# Minibinder design against endoribonuclease YbeY

A tryptophan near the target's amino terminus marks one end of this site, which runs along a beta strand and onto the neighboring helices. The target is endoribonuclease YbeY from Hyphomicrobiales, possibly one domain of it, and the binder is a 63-residue miniprotein. All structures and binding effects described here are computed rather than measured.

Target sequence: MQSRRWHAVEDLKPRIGAAIDAALALAPVKPSPGAELSLLLTDDKRIRIVNRDWRGFDKATNVLSFPAAPPERIASSPVIGDIVLAFETIVREAEVEEKSFGDHLSHLVIHGLLHLVGEDHETEEQAQRMEALETAALARLGIADPYAGSEPEPMQPRQTAKNQKSQPAS

Starting binder: QKRREIYRSYLLSNGATEEQVERFIKALEKLKKDDDDDDDDDIYIFILQFNGAFFKFLFAILQ

Predicted complex (target, then binder):
């Protein structure tokens, strides 16, 4: 049976592009012209291997971000980093949170990009700042605030708000 | 490649050991080359480049 994965996602490239642009519009640091980033749209199986080998957690996660430069060098770096997304985890999370796959994908792309440019959530102040940027970027896309009472507890076990240095995205 | 060297330098300067760097690089390369041993997996690799205003898709690689 053939997979109904990434190739079945409606408007995949436009969604990703818009999410990146929305996040970048609000980011405190802008890359220079010519700077590159990559997205690897993969699955639970492959992202689990990376998560285990790099972070020590032998489990799938929704997104991993790999910054290529520290925040102070983003403006001059020829590569800002890589974002890795796991299809099945995104499907499950979207269903649990009662949102479309596309809206959840857009949120995770924004989250991953903010990590690449130095945002984090290791402290309460950092988490509040990053969540505010995510909400504002999503609002530019017409997507509802993911933190506005739809999940009264922190449904993110710190993993969806990823810091690539020592923590996974989910 | 140039990205590999950038990641290596970044991780080492942030306190990673040589062993941790090697595991990270190996994992990243496995993600990008993991079509050796199985069927047509639905994996996309998008490369985007900033033009001064927004990121444009340069390449899309389906594996």
């Amino acid at each position: 049976m053939q997979s109904r994965r990434w190739h079945a996602v409606e408007d995949l490239k436009p969604r990703i592009g818009a999410a990146i642009d929305a996040a970048l519009a609000l980011a405190p640091v802008k890359p220079s012209p010519g700077a590159e980033l990559s997205l690897l749209l993969t699955d639970d199986k492959r992202i689990r291997i990376v998560n285990r080998d790099w972070r020590g957690f032998d489990k799938a996660t929704n997104v991993l971000s790999f910054p290529a430069a520290p925040p102070e060098r983003i403006a001059s770096s020829p590569v800002i980093g890589d974002i890795v997304l796991a299809f099945e985890t995104i499907v499950r999370e979207a269903e649990v949170e009662e949102k479309s796959f596309g809206d959840h994908l857009s949120h995770l792309v924004i989250h991953g990009l903010l990590h690449l440019v130095g945002e984090d959530h290791e402290t309460e102040e950092q988490a509040q700042r990053m969540e505010a940027l995510e909400t504002a970027a999503l609002a530019r896309l017409g997507i509802a605030d993911p933190y506005a009472g739809s999940e009264p507890e922190p449904m993110q076990p710190r993993q969806t708000a990823k810091n690539q240095k020592s923590q996974p995205a989910s | 490649q140039k990205r590999r060297e950038i990641y290596r330098s970044y991780l080492l300067s942030n306190g990673a050991t040589e062993e941790q760097v090697e595991r990270f690089i190996k994992a990243l390369e496995k993600l990008k080359k993991d079509d050796d041993d199985d069927d047509d997996d639905d994996i996309y690799i998008f490369i985007l480049q900033f033009n001064g205003a927004f990121f444009k898709f340069l390449f899309a690689i389906l594996q």

In the starting model, the binder strand from Ile43 to Phe50 pairs with the target's strand through backbone hydrogen bonds to Ala35, Leu37, Leu39 and Leu41. A second binder strand adds aromatic side chains, and the binder's helices lie near target Trp54, Phe66 and Asp82. Substitutions are always in the binder, and each candidate is made from and compared with the best so far, called the working design.

Candidate 1. When Lys30 to Phe, Phe46 to Tyr and Phe57 to Gly are introduced, the predicted complex is about as tight as before. Phe30, in the second helix, keeps target Ile49 and adds Arg46. On the pairing strand, Tyr46 retains the contacts with target Leu12, Lys13, Ile16 and Leu41, while Gly57 gives up Lys13, Ile16 and Gly17. Gains and losses may cancel, and the starting binder stays the working design.

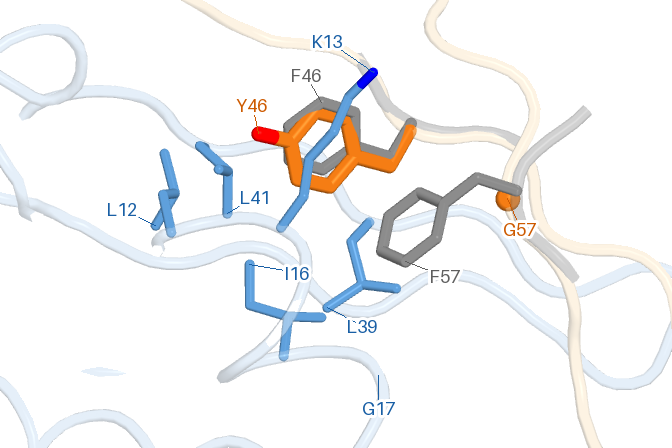
Phe46 to Tyr and Phe57 to Gly near target Leu12, Lys13 and Ile16, with old side chains gray, new ones orange and target residues blue. These views use one predicted model apiece and draw its polar contacts as dashes; the description keeps to bonds found in a majority of the models.

Candidate 2. Asp42 to Leu, placed in the working design, leaves modelled binding about where it was. This loop aspartate hydrogen bonds to target Trp6 and His7, whereas leucine, with no polar side-chain atoms, only grazes His7. The pose shifts, and binder Arg3 loses its salt bridges to target Glu36 and Asp82. These polar contacts seem dispensable here, but the substitution is not kept.

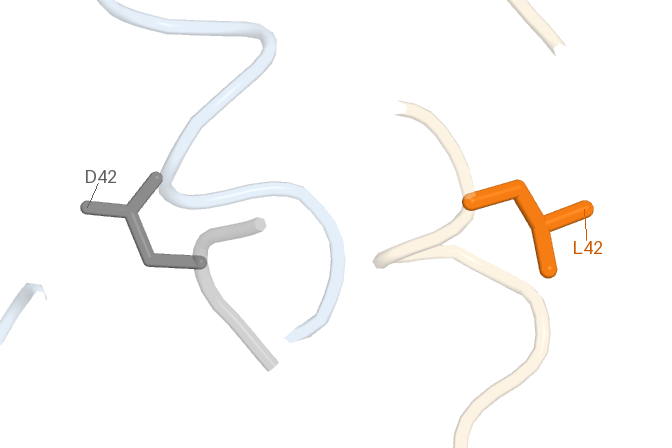
Asp42 to Leu, with the old binder laid onto the new pose and no target residue near enough to draw.

Candidate 3. Checked in silico, Asn51 to Val, Gly52 to Met and Phe55 to Asp look like a downgrade, and no reliable pose emerges. The two loop residues only brush target Pro33 beforehand, but Phe55, on the second strand, sits among target Ile20, Leu24, Pro31, Leu37 and Ile80. Putting a charge in that greasy pocket is a likely cause, though losing a flexible loop glycine could also matter.

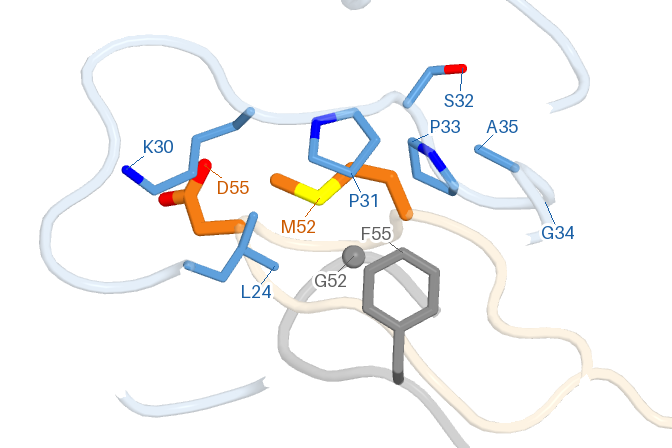
Phe55 to Asp and Gly52 to Met, laid onto the earlier pose near target Leu24, Pro31 and Pro33.

Candidate 4. The variant with Tyr7 to Arg, Lys30 to Glu and Leu48 to Trp shows reduced predicted binding and cannot be placed with confidence. In the working design, Tyr7 of the first helix lies against target Phe66 and hydrogen bonds to Asp82, Lys30 touches target Ile49, and Leu48 pairs with target Leu37. Tryptophan may be too bulky for the strand junction, but the accompanying charge changes are also suspects.

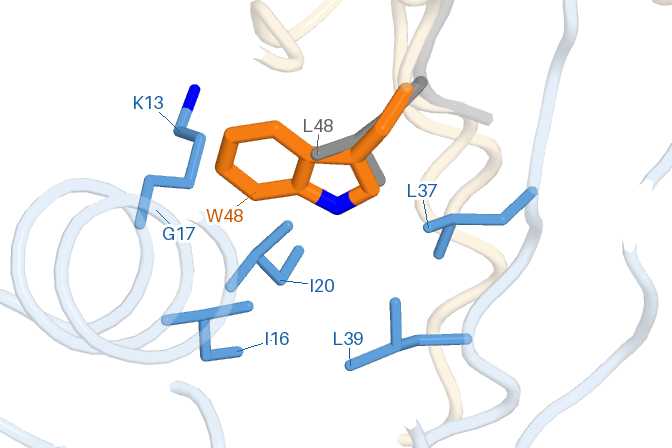
Leu48 to Trp near target Ile16, Ile20, Leu37 and Leu39.

Candidate 5. On a quick computational pass, Asp42 to Asn, Ile47 to Leu and Phe50 to Tyr seem to help binding. Asn42 hydrogen bonds to the backbone of target Arg4 and Trp6, in place of Trp6 and His7. Residue 47 moves from target Ser38 to Glu36, and Tyr50 keeps the seat against target Leu24, Pro31 and Ser32. The pose shifts, with binder Gln20 and Arg23 now engaging target Glu36 and Arg3 letting go. No single substitution can be credited, and all three enter the working design.

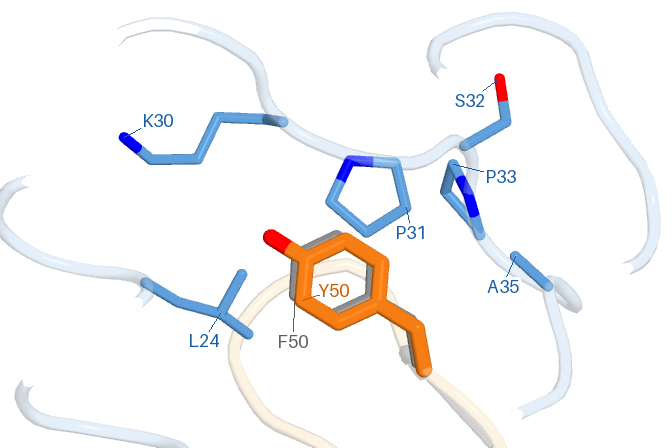
Phe50 to Tyr beside target Leu24, Pro31 and Ser32.

Candidate 6. With Leu31 to Tyr and Asn42 to Ser, the modelled complex is weaker. Leu31, in the second helix, touches target Leu40 and Thr42; tyrosine keeps Leu40, reaches Val50, Phe66 and Val84, and hydrogen bonds to Asp82. Ser42, however, rests against target Ser3 without the asparagine's hydrogen bonds. That loss or the ring's bulk may outweigh the added contacts.

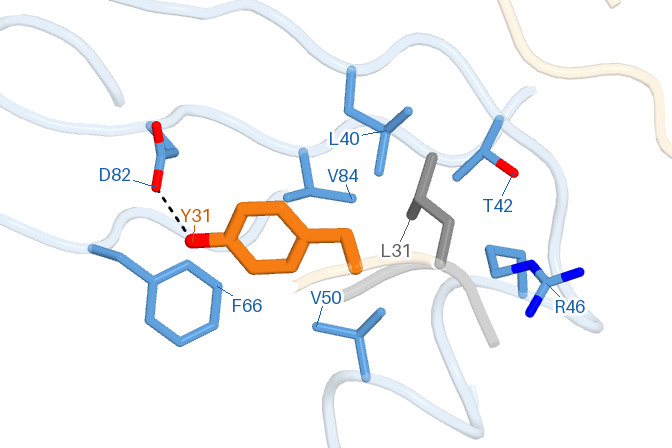
Leu31 to Tyr among target Leu40, Val50, Phe66 and Asp82.

Candidate 7. Leu31 to Arg, Asp41 to Leu and Phe46 to Leu shift predicted binding very unfavorably, leaving no trustworthy pose. Together they put a charge where Leu31 meets target Leu40, remove the salt bridge from Asp41 to target Arg46, and take away the ring covering target Leu12, Ile16 and Leu39. Any of these could contribute.

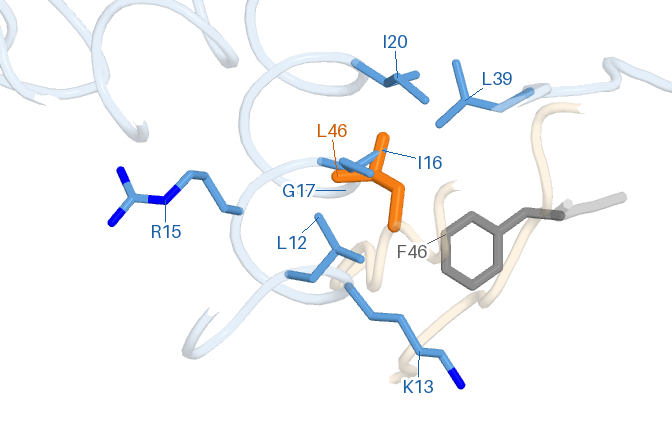
Phe46 to Leu, laid onto the earlier pose near target Leu12, Ile16 and Leu39.

Candidate 8. Arg23 to Lys, Lys30 to Leu and Phe57 to Leu look like a large downgrade in silico. Lys23 loses the arginine's salt bridge to target Glu36. In the current pose, Lys30 lays its carbon chain against target Trp54 and Phe66 and pairs its charge with Asp82, whereas leucine reaches only Ile49. Leu57 keeps just target Lys13. Since candidate 1 tolerates glycine at 57, the lost salt bridges are the likelier explanation, although that candidate also does without Lys30 in the earlier pose.

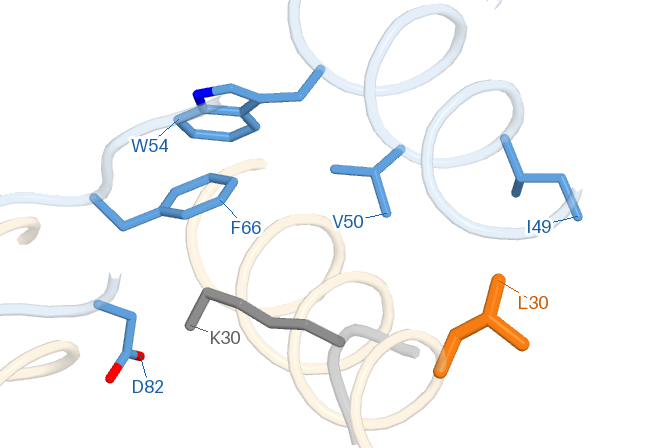
Lys30 to Leu near target Ile49, Trp54, Phe66 and Asp82.

Candidate 9. The variant with Asn14 to Gln and Ile45 to Val shows improved binding in the model. Neither residue at 14, in the first helix, holds a contact with the target. Val45 rests on target Leu40 as isoleucine does, with a smaller branched side chain well suited to a strand. Binder Asn42 gains contact with target Trp6 while other contacts lapse, so the reason for the gain is unclear. Both substitutions are carried forward.

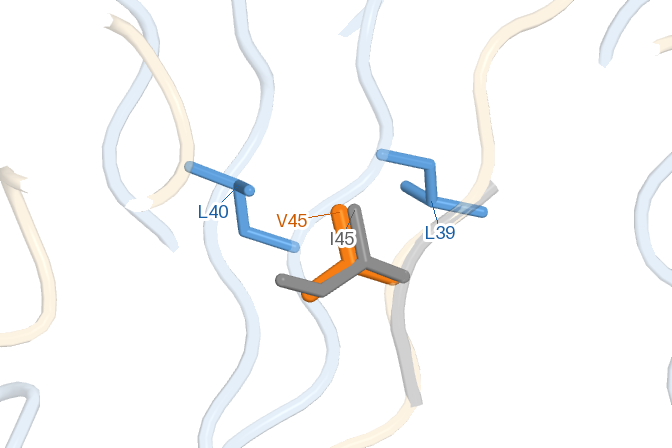
Ile45 to Val beside target Leu39 and Leu40.

Candidate 10. A quick pass on Leu47 to Lys predicts that it hurts binding. Leucine sits against target Glu36, but lysine only skims Glu36, Leu37 and Ser38, forming no salt bridge despite the nearby acid. The pose shifts, and binder Gln20 and Arg23 lose their bonds to target Glu36. This strand position appears to prefer a nonpolar side chain.

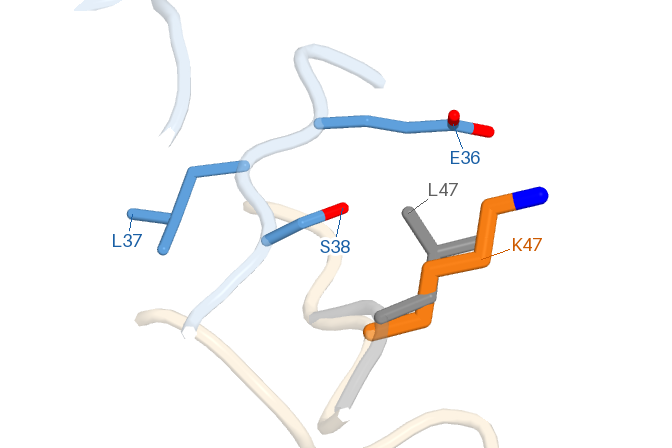
Leu47 to Lys near target Glu36, Leu37 and Ser38.

Candidate 11. When Tyr7 to Phe is introduced, the computed complex is tighter. Tyr7 no longer has a lasting target contact in this pose, and phenylalanine makes none either, so the contacts do not explain the result. Removing the hydroxyl may help the binder's own packing. Phe7 joins the working design.

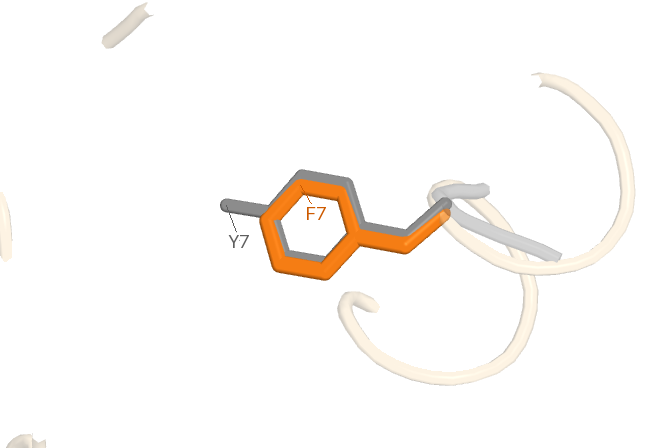
Tyr7 to Phe, with no target residue within drawing range.

Candidate 12. Ile6 to Ala leaves predicted binding essentially unchanged. In the starting model, this first-helix isoleucine touches target Ala68, Pro78 and Val79, but it is now off the interface, as is alanine. Trimming it apparently costs little, and the working design keeps Ile6.

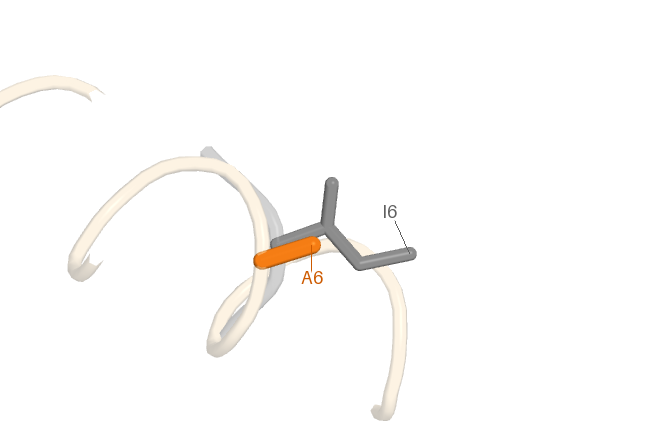
Ile6 to Ala, with no target residue close enough to show.

Candidate 13. Checked in silico, Ala27 to Val, Asp39 to Met and Phe46 to Tyr look like a severe downgrade, with no dependable pose. Ala27, in the second helix, lightly touches target Ser38, Leu40 and Asp82, and the loop residue Asp39 has no stable partner. Phe46 covers target Leu12 and Leu39, but tyrosine there is tolerated in candidate 1. Suspicion therefore leans toward valine, which is bulkier than alanine and less suited to a helix.

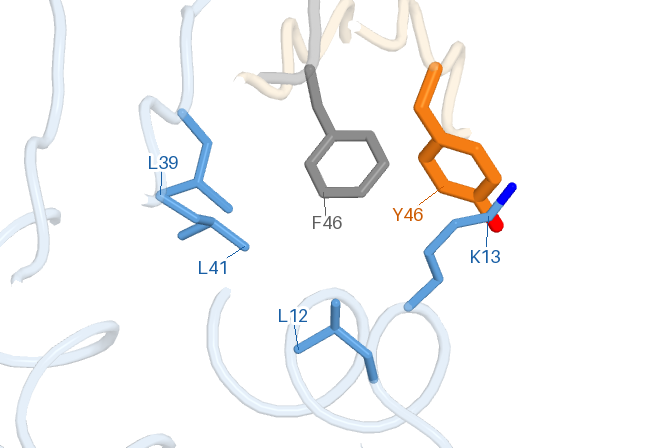
Phe46 to Tyr, laid onto the earlier pose near target Leu12, Lys13, Leu39 and Leu41.

Candidate 14. The Ala27 to Met variant shows greatly reduced predicted binding. Methionine makes fuller contact than alanine with target Ser38 and Leu40, but binder Lys30 loses target Phe66 and its salt bridge to Asp82. A larger residue here probably props the helix out of position, which would also fit the valine in candidate 13.

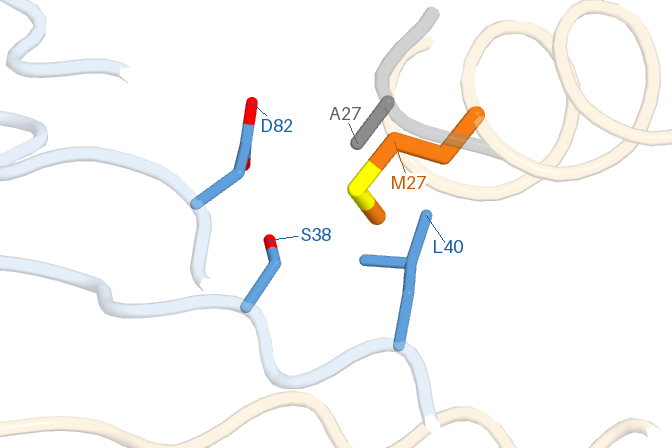
Ala27 to Met near target Ser38, Leu40 and Asp82.

Candidate 15. On a quick computational pass, Ile43 to Gln, Gln49 to Arg and Phe54 to Lys seem to help binding. At the start of the strand, residue 43 moves from target Arg46 to Thr42. Arg49 trades a hydrogen bond to the backbone of target Gly34 for a salt bridge with Glu36, which binder Arg23 relinquishes. In the loop, Lys54 forms a salt bridge with target Asp21, which phenylalanine hardly reaches. Binder Gln20 now hydrogen bonds to the backbone of target Gly34 and Pro78. Charge pairing plausibly contributes, though no substitution is isolated, and all three are kept.

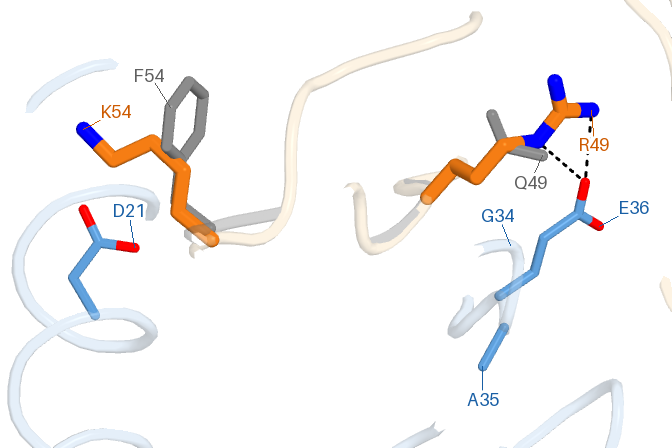
Gln49 to Arg and Phe54 to Lys near target Glu36 and Asp21.

Candidate 16. With Ala16 to Tyr and Asp41 to Asn, the modelled complex is much weaker. Both are loop positions with only marginal contacts before and after, 16 with target Glu36 and 41 with target Arg5. Binder Gln20 loses its hydrogen bonds to target Gly34 and Pro78. The tyrosine may disturb that neighborhood, and removing a negative charge near target arginines may add to the cost.

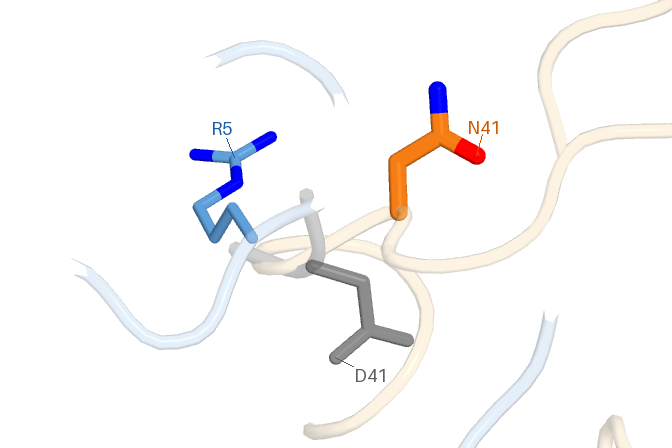
Asp41 to Asn near target Arg5, with the old binder laid onto the new pose.

Candidate 17. Arg3 to Met, Leu11 to Tyr and Asp40 to Asn shift computed binding sharply for the worse. Positions 3 and 11, in the first helix, stay clear of the target, and loop residue 40 merely brushes target Arg5 in either form. The contacts offer no explanation; an effect on the binder's fold or the loop's charge is possible.

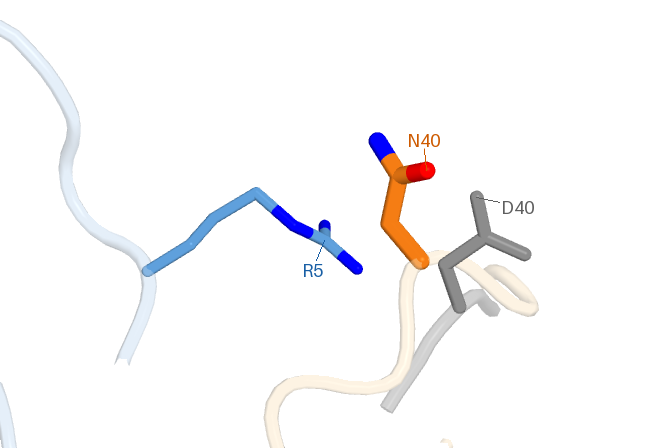
Asp40 to Asn near target Arg5.

Candidate 18. Val21 to Ala and Asp35 to Ile look like a large downgrade in silico. Position 21, in the second helix, has no steady partner either way, and Ile35 gains only a glancing contact with target Leu40. Binder Gln20 loses its hydrogen bond to target Gly34, and Lys30 loses target Leu40. The substitutions may act indirectly, by loosening the helix or reshaping the acidic loop after it.

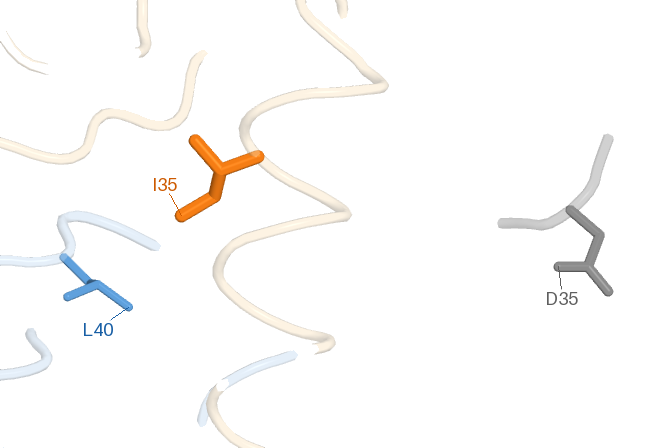
Asp35 to Ile near target Leu40, with the old binder laid onto the new pose.

The best design overall is candidate 15, which also carries the substitutions from candidates 5, 9 and 11. It is predicted to bind far better than the starting binder, and its interface is modelled with confidence.

Final binder: QKRREIFRSYLLSQGATEEQVERFIKALEKLKKDDDDDDDDNQYVFLLRYNGAKFKFLFAILQ

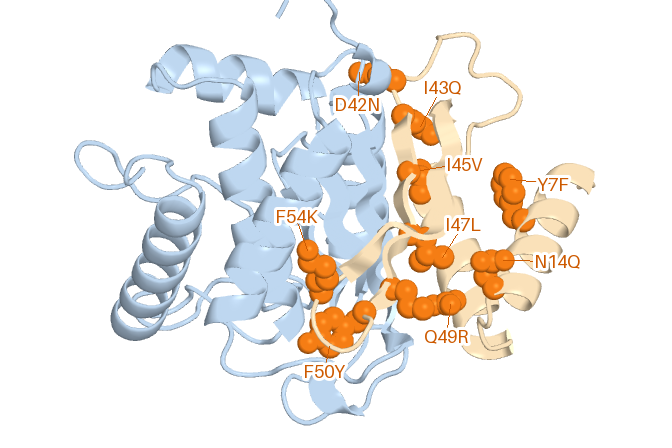
The whole final complex, with the target pale blue, the binder pale orange and side chains that differ from the start as orange spheres.

The predictions favor a binder that pairs a strand with the target from Ala35 to Leu41 and covers the surrounding nonpolar surface. The best model has aromatic rings at binder 44, 46, 50 and 55, facing target Trp6, Leu12, Leu24 and Ile20 respectively, and aliphatic residues at 45, 47 and 48. Its second helix needs to sit close, apparently requiring a small residue at 27, with Leu31 against target Leu40 and Lys30 stretching past target Trp54 and Phe66 to Asp82.

Around this core, the favored design matches polarity and charge: binder Arg49 with target Glu36, Lys54 with target Asp21, and the acidic loop with target Lys45 and Arg46. Binder Gln20 and Asn42 supply hydrogen bonds to the target backbone. Most of these preferences rest on grouped substitutions or on the modelled contacts alone.

The clearest things to avoid are bulk at binder 27 and lysine at 47. More tentatively, the predictions disfavor a charge at 31 or 55, tryptophan at 48 and removal of the acidic loop's charges at 35 and 39 to 41.